# Shaping a minibinder for YlqD

The target is YlqD, a protein from Bacillaceae, or possibly one domain of it: MKILQTVVVKQILTENSRNELLEKYRSKKRQLEKETDQLRFELRKFEKSKKFQPENVRKHFEKEIQMRQEKIKLLDFQCEQLHMLPLGSELKETEVQALIDVNVGDRWDELVNGKTIIIKDGIVAEIRER

The starting design is a helical minibinder of 87 residues: MSKEEKLEKKLEEKVEEFFKEVEETLPDNEELREEIYEIFEEGLEKGEYDEIYRKMSKIAKKLKNIKLAEALFDVMRELFKLIFNEQ

The site on the target combines a helical surface, including Tyr25, Lys28 and the stretch from Met67 to Met84, with a loop at Leu85 and Pro86 and a strand running through Ser89 to Lys92. The binder faces it mainly with helices 3 and 4. All structures and outcomes here come from computer prediction, so real binding may differ.

Each step makes one substitution in the working design, the best version so far.

## Phe84Glu

What happens when Phe84Glu puts a charge on binder helix 4? The substitution is predicted to improve binding. Phenylalanine lies against the target's Leu32, Lys71 and Leu75, whereas glutamate forms a salt bridge with target Lys28. Pairing opposite charges apparently outweighs the lost packing, and Glu84 enters the working design.

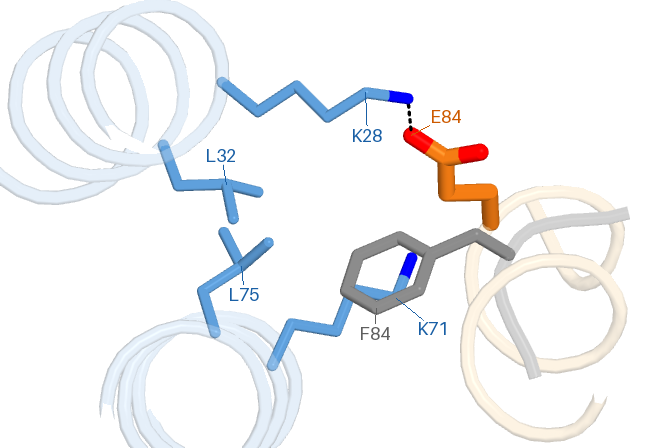
Phe84Glu near target Lys28, Leu32, Lys71 and Leu75, with the old side chain gray, the new one orange and target residues blue. Throughout, dashed lines are the polar contacts of just the one model drawn; only those that persist from model to model count as bonds in the text.

## Arg77Asn

How does the shorter, neutral side chain of Arg77Asn fare on the same helix? It is expected to hurt. Arginine hydrogen-bonds to the backbone of target Lys92, while asparagine bonds to target Tyr25 and Gln78 instead. New contacts appear elsewhere too, including a salt bridge from binder Lys14 to target Glu93, yet they seem not to replace arginine's hold on the strand. Arg77 stays.

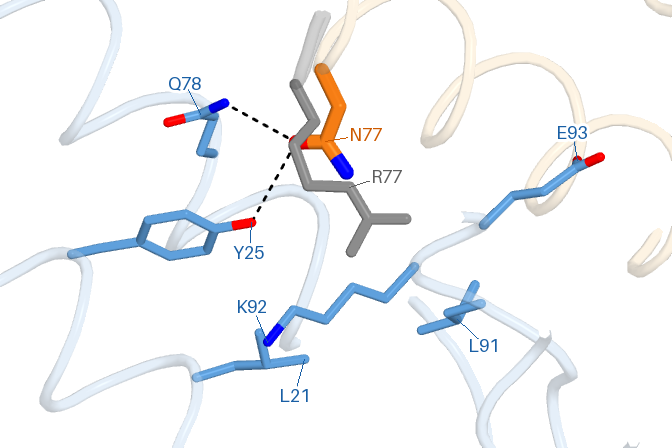
Arg77Asn with target Tyr25, Gln78, Lys92 and Glu93.

## Met76Gly

What does Met76Gly, which removes a side chain from helix 4, do? Predicted binding is about the same. Methionine rests on target Phe77, and glycine only grazes target Gln78. However, binder Leu72 now meets Phe77 and binder Phe73 meets Gln78, so neighbors may be compensating. With no clear gain, Met76 remains.

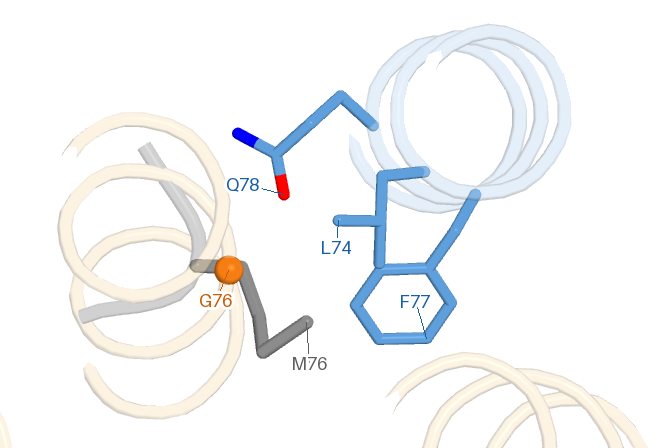
Met76Gly beside target Leu74, Phe77 and Gln78.

## Tyr53Lys

On binder helix 3, what follows from Tyr53Lys? The modelled interaction gets weaker. Tyrosine presses against target Phe77, but with lysine the complex has no reliable predicted arrangement, so its contacts cannot be read. A charged group is plausibly a poor partner for this nonpolar patch. The substitution is dropped.

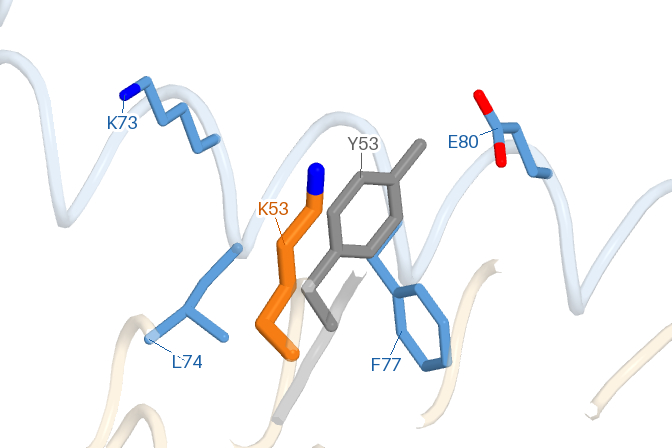
Tyr53Lys near target Lys73, Leu74, Phe77 and Glu80.

## Phe80Gln

Back on helix 4, how does Phe80Gln turn out? It is predicted to impair binding severely. The ring sits against target Lys71, Leu74 and Leu75, and with glutamine the binder can no longer be placed with confidence. Leucines and the hydrocarbon stem of a lysine offer a greasy surface, which a polar amide probably covers poorly. Phe80 is kept.

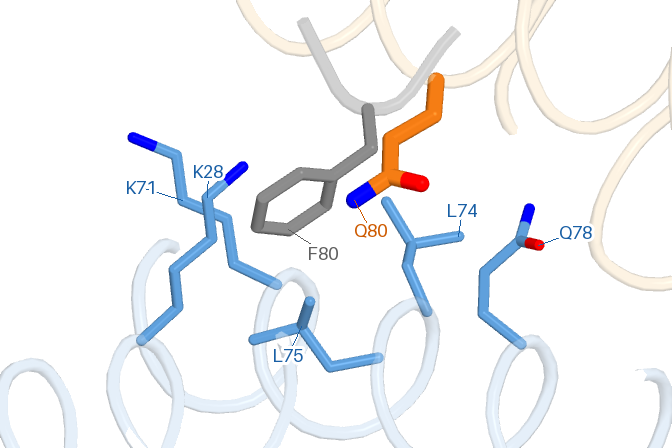
Phe80Gln among target Lys28, Lys71, Leu74, Leu75 and Gln78.

## Ile83Val

What comes of trimming one carbon with Ile83Val, late in helix 4? The substitution is expected to enhance affinity. Both side chains touch target Lys71, and farther along the helix binder Phe73 gains contact with target Gln78. The smaller residue may let the helix settle more closely, though the local contacts alone do not explain the gain. Valine is carried forward.

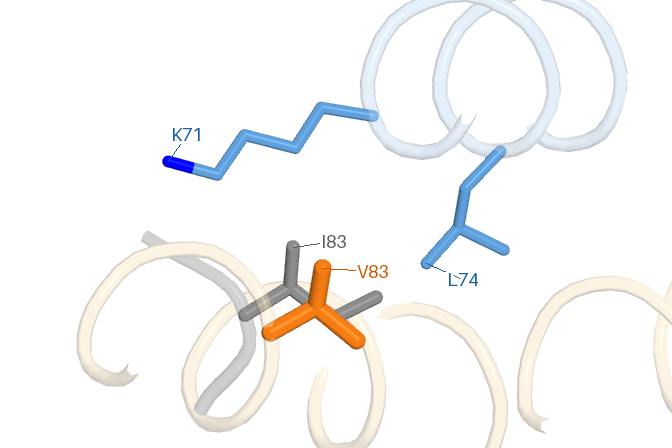
Ile83Val next to target Lys71 and Leu74.

## Ala69Asp

What about Ala69Asp, near the other end of helix 4? The modelled interaction gets much weaker. Alanine only brushes target Leu85, and the aspartate variant yields no dependable pose. A larger, charged group may be hard to accommodate beside that leucine, or may disturb the binder's own fold. Even a residue with little contact can have tight requirements, and Ala69 stays.

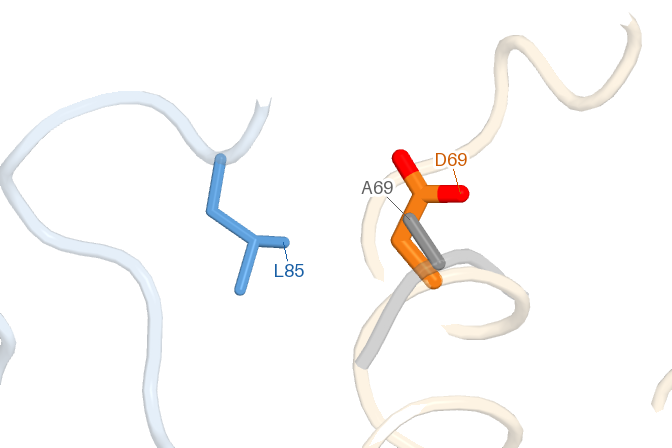
Ala69Asp beside target Leu85, with the variant laid onto the earlier design's pose.

## Asp50Ala

How does losing a charge from helix 3 through Asp50Ala play out? It is expected to reduce affinity. Aspartate lies against the target's Glu70, despite their like charges, while alanine makes no consistent contact with the target. Binder Gln87 also gains a hydrogen bond to target Lys71. Relieving repulsion would ordinarily be favorable, so these contacts leave the result largely unexplained. The working design retains Asp50.

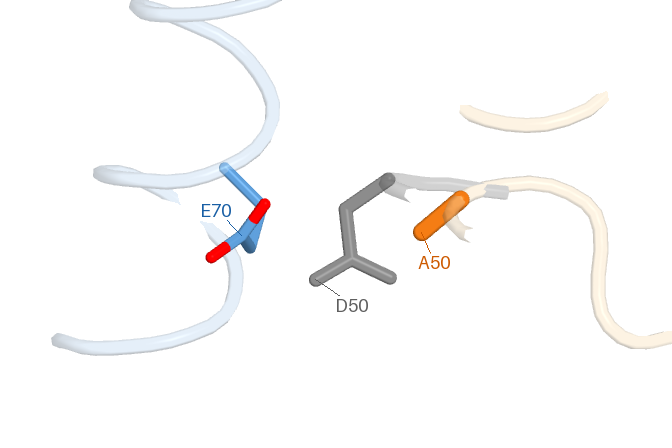
Asp50Ala opposite target Glu70.

## Lys14Glu

Where does a charge reversal on binder helix 1, Lys14Glu, lead? It is predicted to boost binding. The original lysine sits close to target Lys92, positive against positive, whereas glutamate lies along that residue and forms a salt bridge with it. Binder Asp74 also gains packing and a hydrogen bond to the Lys92 backbone, and binder Glu70 reaches target Leu91. Turning repulsion into attraction likely draws this edge onto the strand. Glu14 is adopted.

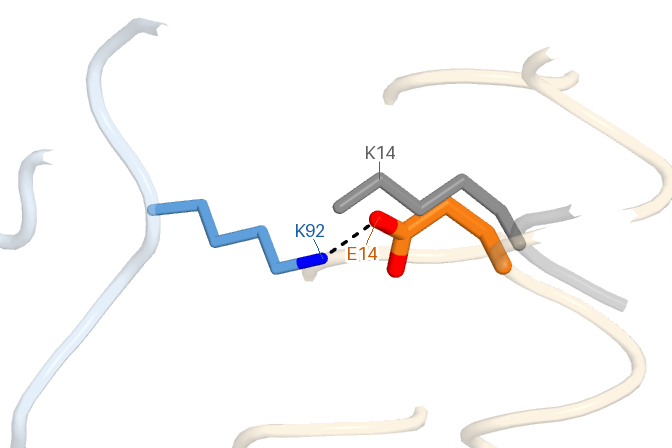
Lys14Glu facing target Lys92.

## Glu70Gly

What is the effect of Glu70Gly, early in binder helix 4? It is predicted to diminish binding sharply. Glutamate runs along target Ser89, Glu90 and Leu91 and hydrogen-bonds to the Glu90 backbone. Glycine scarcely reaches target Leu85, Glu90 and Leu91, although binder Gln87 picks up contact with target Lys71. Losing the grip on the strand is the likely cause, perhaps compounded by glycine's tendency to loosen helices. The binder keeps Glu70.

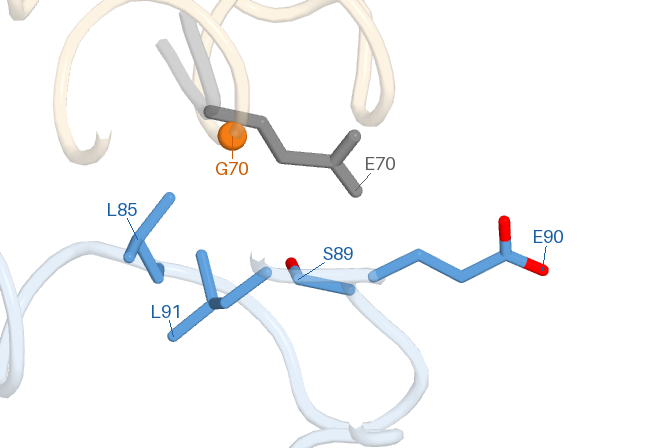
Glu70Gly alongside target Leu85, Ser89, Glu90 and Leu91.

## Tyr53Val

Returning to helix 3, what does Tyr53Val bring? It is expected to help. In the current working design tyrosine contacts target Lys73, Leu74 and Phe77, and valine reaches the same residues with less bulk. Elsewhere, binder Gln87 gains contact with target Met67, while a backbone hydrogen bond between binder Glu84 and target Lys71 disappears. Taken with the lysine result, this suggests that the patch prefers a compact nonpolar partner and needs no ring. Val53 joins the working design.

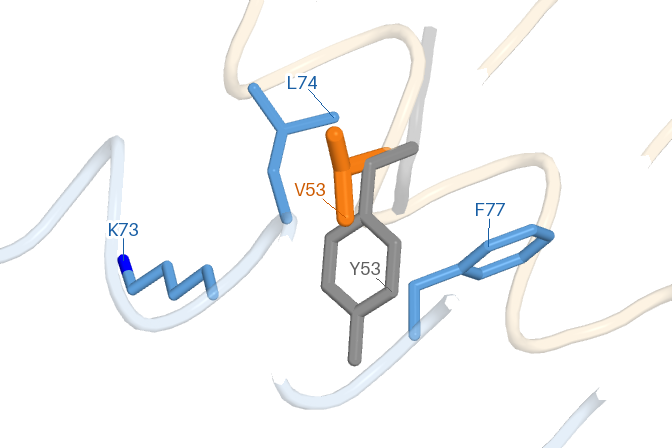
Tyr53Val against target Lys73, Leu74 and Phe77.

## Ala60Ser

What does adding a hydroxyl to helix 3 through Ala60Ser do? Expected affinity is essentially unchanged. Alanine makes only glancing contact with target Phe77, Gln81 and Met84, while serine leans on Phe77 and hydrogen-bonds to Gln81. A new hydrogen bond may merely replace one that the same groups would make with water. Ala60 is left in place.

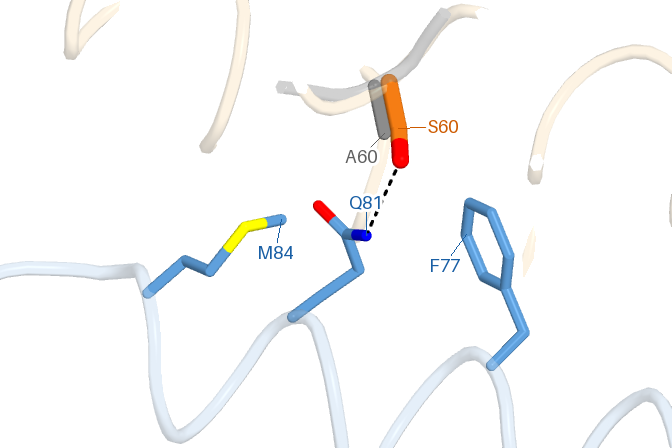
Ala60Ser near target Phe77, Gln81 and Met84.

## Glu70Asp

How does Glu70Asp, with the same charge on a shorter stem, compare on binder helix 4? The substitution is predicted to impair binding. Aspartate preserves the hydrogen bond to the target's Glu90 backbone, still touches Ser89 and Leu91, and adds a hydrogen bond to Ser89. It loses glutamate's packing against Glu90, however. Alongside the larger loss with glycine, this points to reach as important here, though glutamate is also the best helix former of the three. Glutamate stays.

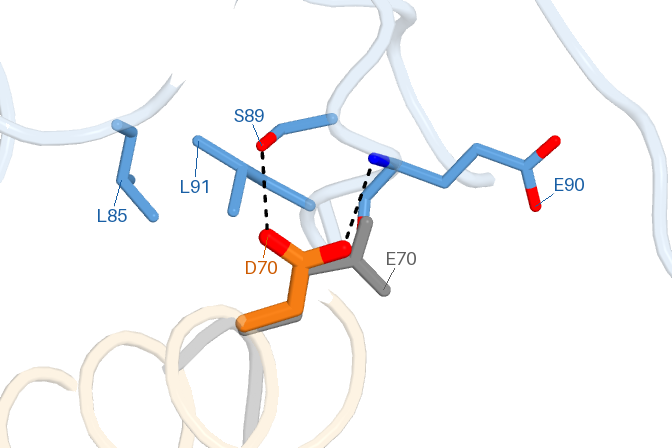
Glu70Asp with target Leu85, Ser89, Glu90 and Leu91.

## Phe73Asn

In the middle of helix 4, what results from Phe73Asn? A large drop in affinity is expected. Phenylalanine nestles among target Tyr25, Gln78, Leu82, Leu85 and Leu91, with a backbone hydrogen bond involving Gln78. Asparagine retains only Leu85 and Leu91, and binder Arg77 shifts its packing from target Lys92 to Glu93. A small polar side chain probably leaves this mostly hydrophobic pocket underfilled. Phe73 is retained.

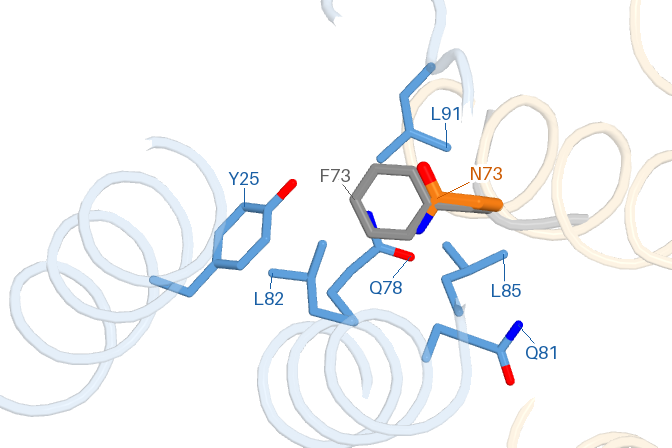
Phe73Asn among target Tyr25, Gln78, Leu82, Leu85 and Leu91.

## Glu84Lys

What if Glu84Lys reverses the charge at the end of helix 4? It is expected to hurt substantially. The salt bridge with target Lys28 vanishes, the new lysine lies against target Lys71, and binder Val53 loses touch with target Lys73. With glutamate ahead of both phenylalanine and lysine, the natural inference is that this lysine-rich part of the target prefers a negative partner. Glu84 remains.

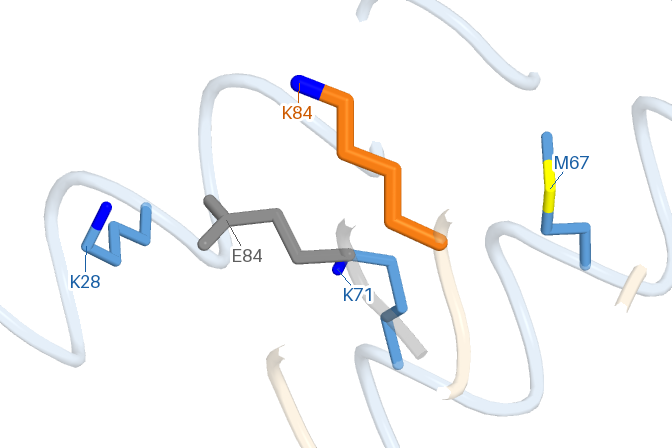
Glu84Lys near target Lys28, Met67 and Lys71.

## Gln87Asn

What does Gln87Asn do in the binder's tail? The modelled interaction hardly changes. Glutamine touches target Met67 and Lys71, and the shorter asparagine keeps only Met67. The lost contact seems to matter little at this peripheral position, and the working design keeps Gln87.

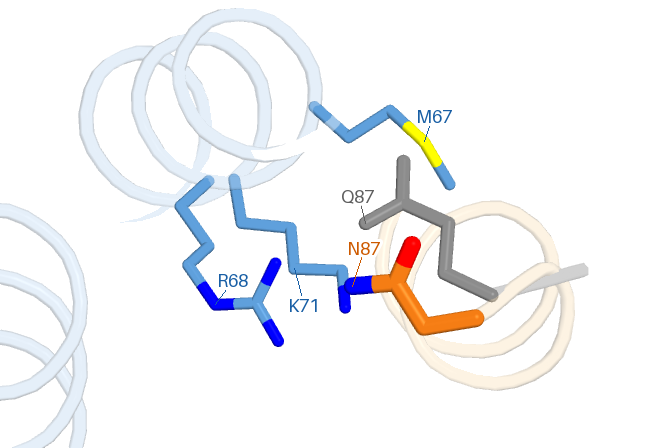
Gln87Asn beside target Met67, Arg68 and Lys71.

## The resulting design

The best design overall carries Phe84Glu, Ile83Val, Lys14Glu and Tyr53Val. Its interface is modelled with confidence, and its predicted binding is far better than that of the starting design.

Its sequence is: MSKEEKLEKKLEEEVEEFFKEVEETLPDNEELREEIYEIFEEGLEKGEYDEIVRKMSKIAKKLKNIKLAEALFDVMRELFKLVENEQ

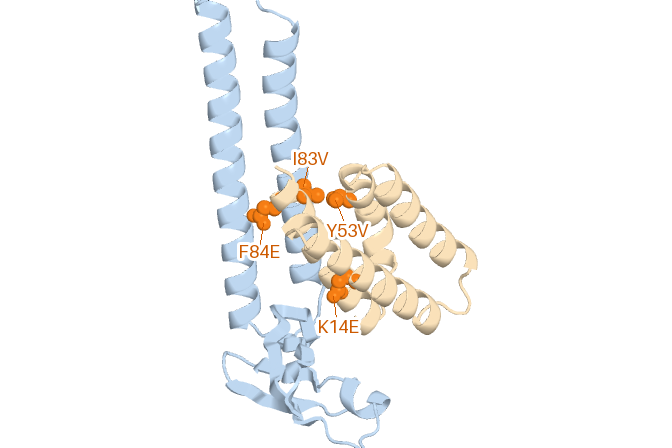
The whole final complex, with the target pale blue, the binder pale orange and the side chains that differ from the start as orange spheres.

## What YlqD wants from a binder

The predictions favor large hydrophobic side chains at the center of the interface: binder Phe73 in the pocket lined by target Tyr25, Leu82, Leu85 and Leu91, and binder Phe80 over target Leu74 and Leu75. Toward the edges they favor smaller nonpolar residues, with valine at binder positions 53 and 83 and alanine at 69.

Around this core, the modelled interface benefits from negative charges facing target lysines, binder Glu84 at Lys28 and binder Glu14 at Lys92. Along the target's strand it prefers long side chains that hydrogen-bond to the backbone, binder Glu70 and Arg77. Binder Asp50 is also preferred over alanine, for unclear reasons, while positions 60, 76 and 87 tolerate the substitutions tried.

The predictions argue against small or polar replacements for the two central phenylalanines, shortening binder residue 70 or 77, aspartate at 69, and lysine at 14, 53 or 84.